# Reading a nanobody interface with a SiaC family protein

The starting design is a nanobody that sets all three CDR loops against a mostly helical face of its target, a SiaC family regulatory phosphoprotein domain-containing protein from Cytophagales. CDR1 and CDR2 cover a hydrophobic patch, while CDR3 reaches between a loop and an acidic helix.

Target sequence: MISAINYSINPAIVSLLADQFIEPTLNTPYVKYEKRSNYLVIKGTSTRDNMDHFYDRVMGEFKRNIKSKNTGVLHLNFKTFNTSTAKVLFDLFRYLRDAQYAGQRVAIQWDVYDSEPEMVDTARDFAELFDLKIKIK

Starting binder: QVQLQESGGGLVQAGGSLRLSCAASGSDFIVLGMGWYRQAPGKLRELVAAITVLGGTNYADSVKGRFTISRDNAKNTVYLQMNSLKAEDTAVYYCNAKVLINPRTLNYWGQGTQVTVSS

Predicted structure:
Amino acid sequence: MISAINYSINPAIVSLLADQFIEPTLNTPYVKYEKRSNYLVIKGTSTRDNMDHFYDRVMGEFKRNIKSKNTGVLHLNFKTFNTSTAKVLFDLFRYLRDAQYAGQRVAIQWDVYDSEPEMVDTARDFAELFDLKIKIK
Amino acid sequence: QVQLQESGGGLVQAGGSLRLSCAASGSDFIVLGMGWYRQAPGKLRELVAAITVLGGTNYADSVKGRFTISRDNAKNTVYLQMNSLKAEDTAVYYCNAKVLINPRTLNYWGQGTQVTVSS
């Protein structure tokens, strides 16, 4: 019976133990999180209201595992994103900057869609703002 | 659209002080950074001071110790306190804002305000 198991399982504990794989929708991106390698991929359109809620679990795990594993790999491929996603990225990149200052290994790649070439400037400006090395393709 | 509103320029004696301000207004944007550039007649425009949304500052060597940049995040406003002014500080001062208008970053410039330092 699923209900009894669900009551005994702490959602935060399940989040720490599981890889995450989220299929894209019209306004939410594809997300792949490989916990063993601490590798996070975000691809597509990130424009739903309250994207902070959408990202909360996977971002929390990614950050915590940077601390525990001394490494994190982030692969971004946004077609577009909204203000709530931008705020999530600000928090994430501030965390990655602090991790890098603490000597942890952080690798960031930001792929740019041909249809959104001005995203190159956005990625460069985030890199400069947060003092992060971002591979932009 | 983002609009920049500058104030605080004028004429001041050497050794005096001025305070410049610049407010960014508009809808649905995030300020990434703001600052001032200046241009004297016959010279290239140069950075004076900049501050990021995270509070990081950058100053031209010629103004370090004399000028202080600060910000009010709630008002998207940046201030330049200019102390111990010298004749060589005479220039038009331009506010600059780098903003995110999702997903693009854009630079906006003010119209400029004259600062004149007399001896």

Nothing here is measured in a laboratory: the structures are computed, and each effect is judged by a score for the predicted interface. Each step modifies the reference, the best design so far. Numbering runs sequentially along each chain and follows no antibody scheme.

## 1. R104H

In CDR3, binder R104 forms a salt bridge with target E118. What does R104H do?

Prediction: The variant is superior by the score and becomes the reference. H104 still touches E118 without the salt bridge, so that charge pair appears dispensable. The contacts do not explain the gain.

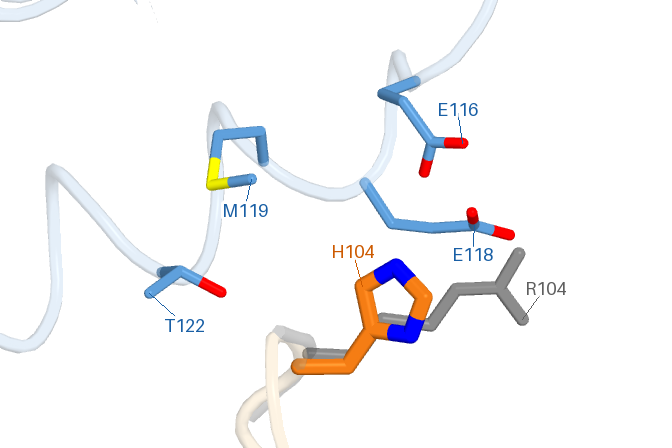
R104H, with the old side chain gray, the new one orange, and target E116, E118, M119 and T122 blue. Only one of the repeated predictions is pictured each time, with dashes for its possible hydrogen bonds; the discussion ignores those that don't recur across predictions.

## 2. I30F

Binder I30, in CDR1, grazes target T83, A86 and F90. How does I30F fare?

Prediction: It is inferior by the score, so I30 stays. F30 rests against F90 alone, suggesting that a ring fits this spot less well than a branched chain.

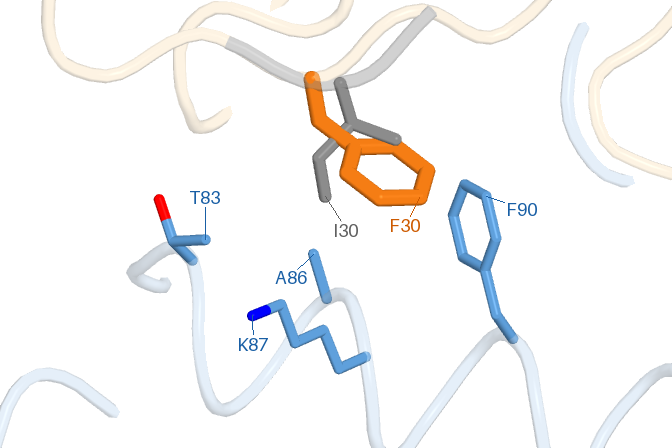
I30F beside target T83, A86, K87 and F90.

## 3. L54P

In CDR2, binder L54 lies against target L129 and F130. What follows from L54P?

Prediction: The design is far inferior by the score and is dropped. The binder can no longer be placed reliably. Proline probably removes hydrophobic contact and may distort the loop.

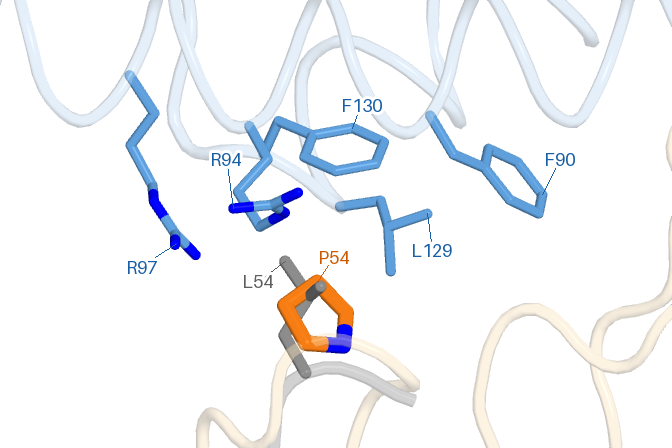
L54P near target F90, R94, R97, L129 and F130.

## 4. T52N and T105N

Binder T52 in CDR2 touches target L129, while binder T105 in CDR3 touches target T122 and hydrogen-bonds to D125. How do T52N and T105N perform together?

Prediction: The pair is inferior by the score, and neither is kept. N52 still meets L129, and N105 bonds to D125 and the backbone of target D121. Binder N102 trades target N82 and T83 for a bond to T80. This rearrangement may be costly, but neither substitution can be blamed alone.

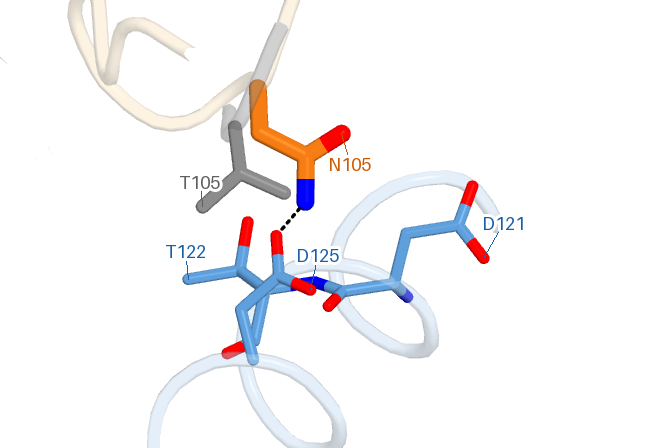
T105N beside target D121, T122 and D125.

## 5. T52V

Binder T52 sits against target L129. What happens with T52V, which swaps its hydroxyl for a methyl?

Prediction: By the score this is far inferior, and T52 remains. No dependable binding arrangement emerges. Since valine is similar in shape and the asparagine variant keeps its placement, polarity here may support the loop.

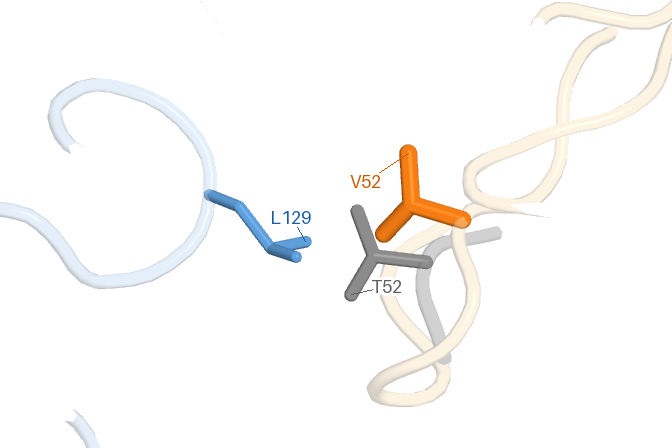
T52V beside target L129.

## 6. N102G and T105S

In CDR3, binder N102 touches target F81 and N82 and hydrogen-bonds to T83, while binder T105 meets target T122 and D125. What comes of N102G with T105S?

Prediction: Together they are superior by the score, and both carry forward. G102 bonds to T83 through its backbone, and S105 keeps the hydrogen bond to D125. Binder D28 and I30 gain contact with target T83 and A86, respectively, while binder P103 and H104 release target T80 and E118. Smaller side chains may let CDR1 settle closer, though the credit cannot be divided.

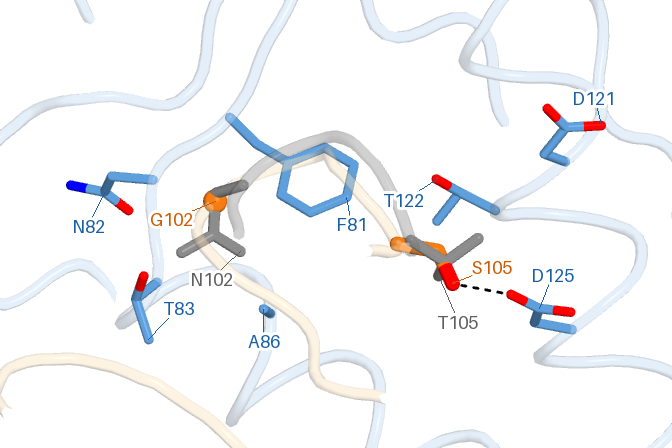
N102G and T105S among target F81, N82, T83, T122 and D125.

## 7. L100F

Binder L100, in CDR3, contacts target A86 and F126. What is the effect of L100F?

Prediction: The result is far inferior by the score, so the reference stands. F100 reaches target F81, T83 and T122 as well, but binder G102 loses its bond to T83 and binder P103 leaves F81. The ring seems to gain contacts by displacing its neighbours.

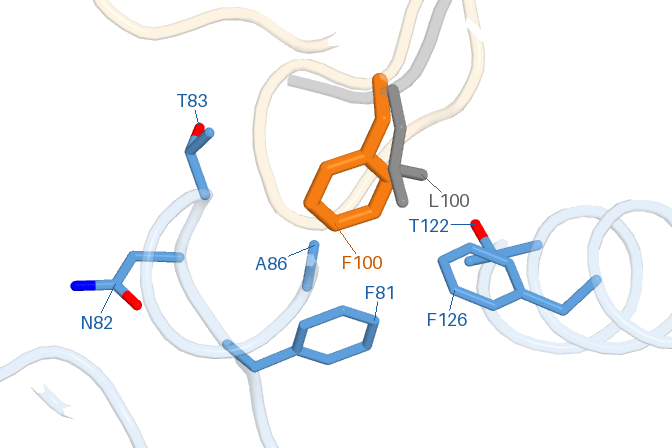
L100F among target F81, T83, A86, T122 and F126.

## 8. I30D

Binder I30 now nestles among target T83, A86, K87 and F90. How does I30D compare?

Prediction: It is far inferior by the score and is set aside. The binder's placement becomes uncertain. Burying a carboxylate in this largely nonpolar spot probably costs more than nearby K87 could repay.

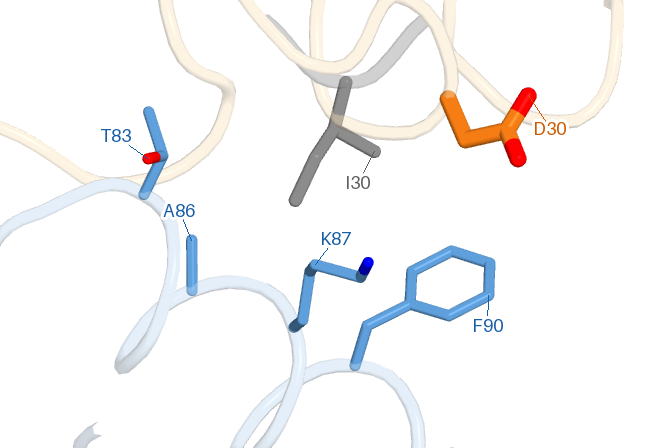
I30D beside target T83, A86, K87 and F90.

## 9. P103S

In CDR3, binder P103 touches target F81 and M119, and its backbone bonds to target T122. What does P103S bring?

Prediction: Serine is superior by the score and joins the reference. S103 keeps those contacts and adds a hydrogen bond to target T80 and a backbone-to-backbone bond with F81. The gain plausibly comes from serine's hydroxyl and backbone NH, both of which proline lacks.

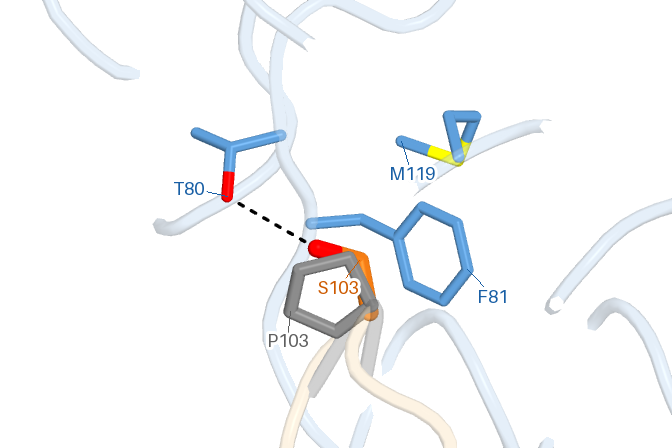
P103S beside target T80, F81 and M119.

## 10. L100V

Binder L100 now leans on target F126. How does L100V turn out?

Prediction: This step is superior by the score, and V100 is adopted. It only brushes target A86 and F126. Taken with the phenylalanine result, this suggests that less bulk here lets the surrounding loop sit better.

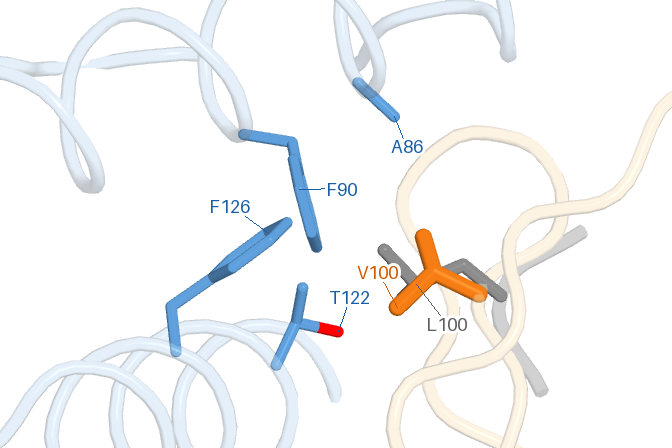
L100V near target A86, F90, T122 and F126.

## 11. L32E and G102Q

Binder L32 in CDR1 contacts target F90, D125 and L129, and the backbone of binder G102 bonds to target T83. What do L32E and G102Q do?

Prediction: The combination is far inferior by the score and is discarded. No reliable complex is modelled. Glutamate between hydrophobic residues and an aspartate is a plausible cause, but G102Q may contribute.

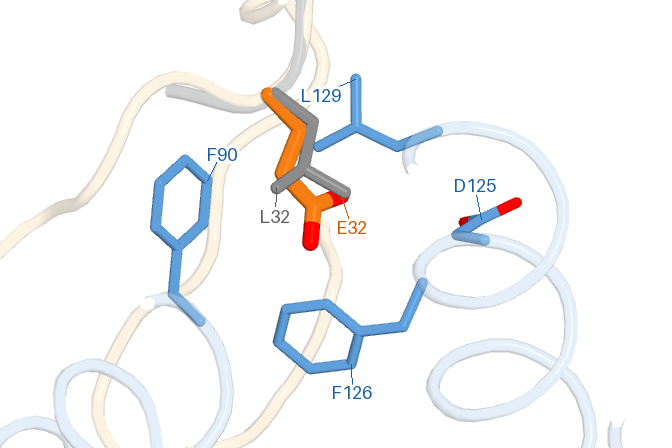
L32E, with the variant laid onto the earlier design's pose, near target F90, D125, F126 and L129.

## 12. G102N

Binder G102 holds target T83 through its backbone. What if G102N restores the original residue?

Prediction: The two designs are about level by the score, and G102 stays. N102 keeps the backbone bond, adds further bonds to T83 and touches target N82, with no evident benefit. This hints that T105S drives the gain in step 6, although the surrounding loop has since changed.

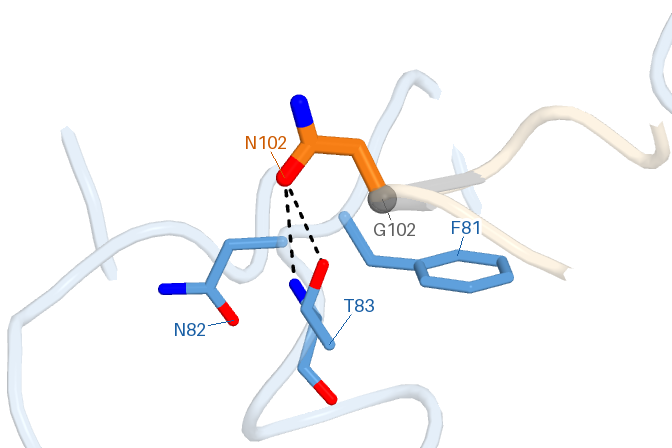
G102N beside target F81, N82 and T83.

## 13. S105Y

Binder S105 touches target T122, bonds to it through the backbone, and hydrogen-bonds to target D125. How does S105Y fare?

Prediction: Tyrosine is far inferior by the score and is rejected. The binder takes a different pose, with Y105 against target F81, F90, T122 and F126 and still bonded to D125. The ring probably cannot fit the original arrangement.

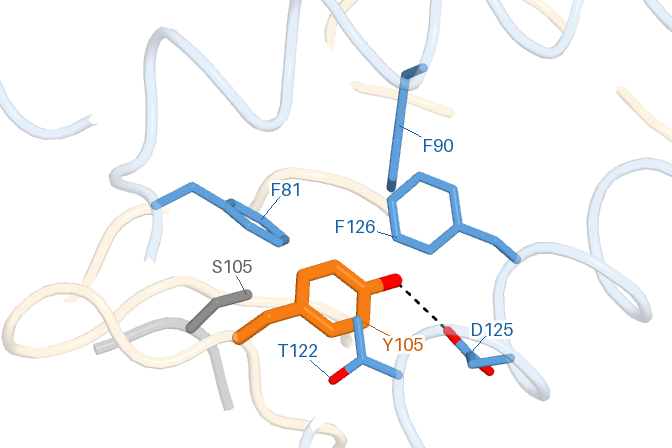
S105Y, with the old binder laid onto the new pose, among target F81, F90, T122, D125 and F126.

## 14. S105Q

Binder S105 links target T122 and D125. What results from S105Q?

Prediction: By the score it is inferior, leaving S105 in place. Q105 lies along target D121, T122 and D125 and keeps the backbone bond to T122, but loses the hydrogen bond to D125. Its amide may reach too far.

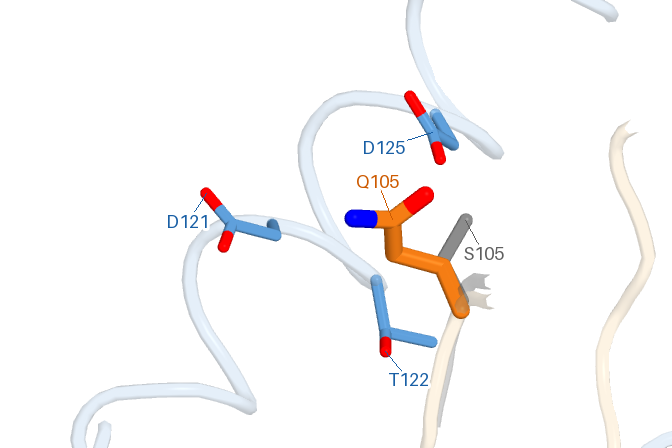
S105Q beside target D121, T122 and D125.

## 15. G56S

Binder G56, in CDR2, has no lasting contact with the target. How does G56S compare?

Prediction: The variant is roughly equivalent by the score and is not carried forward. S56 also finds no consistent partner, which probably explains the indifference.

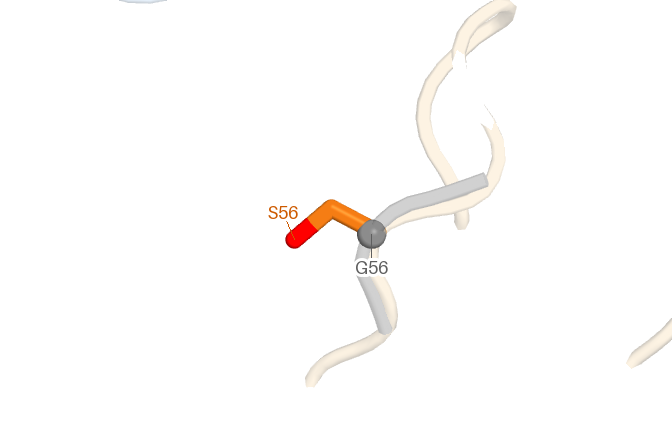
G56S, with no target residue close enough to be drawn.

## 16. K98Y and G102Q

In CDR3, binder K98 forms a salt bridge with target D125, and binder G102 bonds to target T83. What happens with K98Y plus G102Q?

Prediction: This pair is far inferior by the score, so the reference holds. Y98 offers D125 a hydrogen bond in place of the salt bridge. Q102 loses T83 and only skims target T80 and F81, and binder L32 leaves target L129. Either substitution could be responsible.

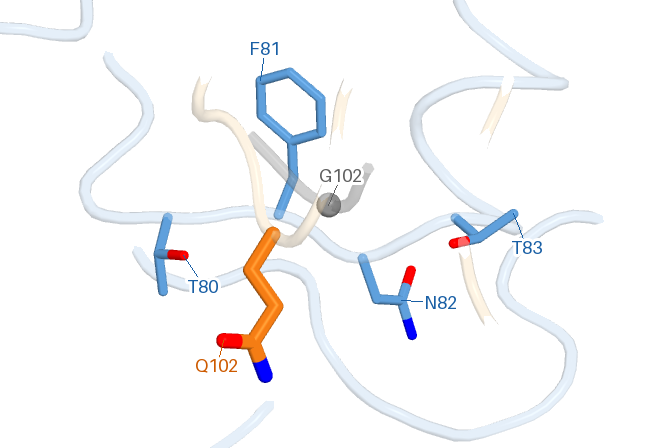
G102Q near target T80, F81, N82 and T83.

## 17. S105R

Binder S105 hydrogen-bonds to target T122 and the acidic D125. What does S105R do?

Prediction: Arginine is far inferior by the score, and serine stays. R105 forms a salt bridge with D125 but loses contact with T122. Close fit appears to matter more here than complementary charge.

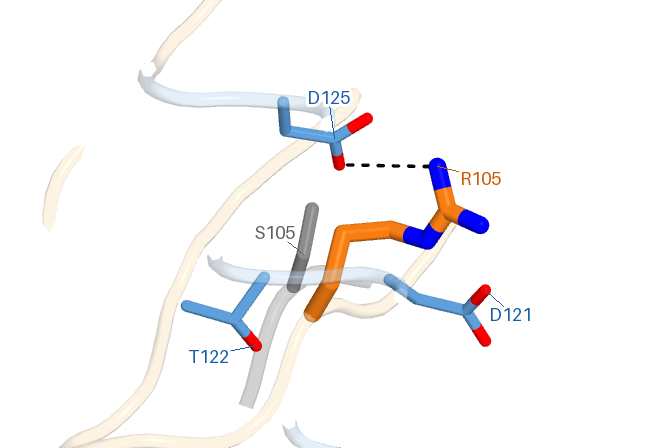
S105R beside target D121, T122 and D125.

## The final design and what the target wants

The best design is the reference from step 10, carrying L100V, N102G, P103S, R104H and T105S. It is far superior to the start by the score, and its interface is predicted with confidence.

Final binder: QVQLQESGGGLVQAGGSLRLSCAASGSDFIVLGMGWYRQAPGKLRELVAAITVLGGTNYADSVKGRFTISRDNAKNTVYLQMNSLKAEDTAVYYCNAKVVIGSHSLNYWGQGTQVTVSS

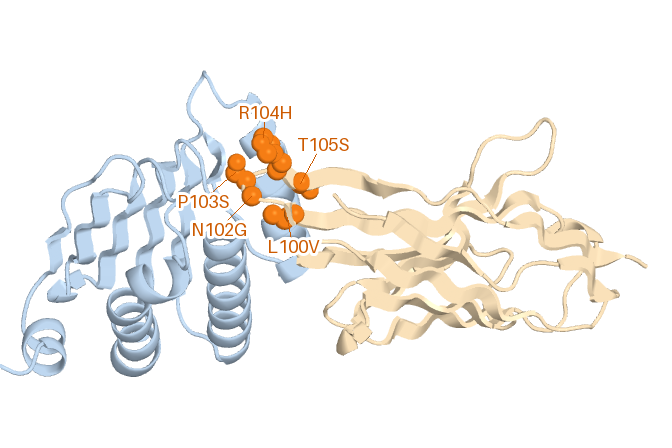
The final complex, with the target pale blue, the binder pale orange and side chains that differ from the start as orange spheres.

The predictions favor aliphatic side chains at binder positions 30, 32, 53 and 54, covering target F90, L129 and F130, with threonine at binder position 52. At the edges of this patch, binder D28 and K98 form modelled salt bridges with target K87 and D125.

In CDR3, they favor compact residues and well-placed hydrogen bonds: valine at 100, glycine or asparagine at 102 bonding to target T83, serine at 103 engaging target T80 and F81, and serine at 105 linking target T122 and D125. Histidine is preferred to arginine at binder position 104.

They disfavor acidic residues on the hydrophobic patch, phenylalanine at binder positions 30 and 100, valine at 52, proline at 54, and long or bulky side chains at 105, even when these make new contacts.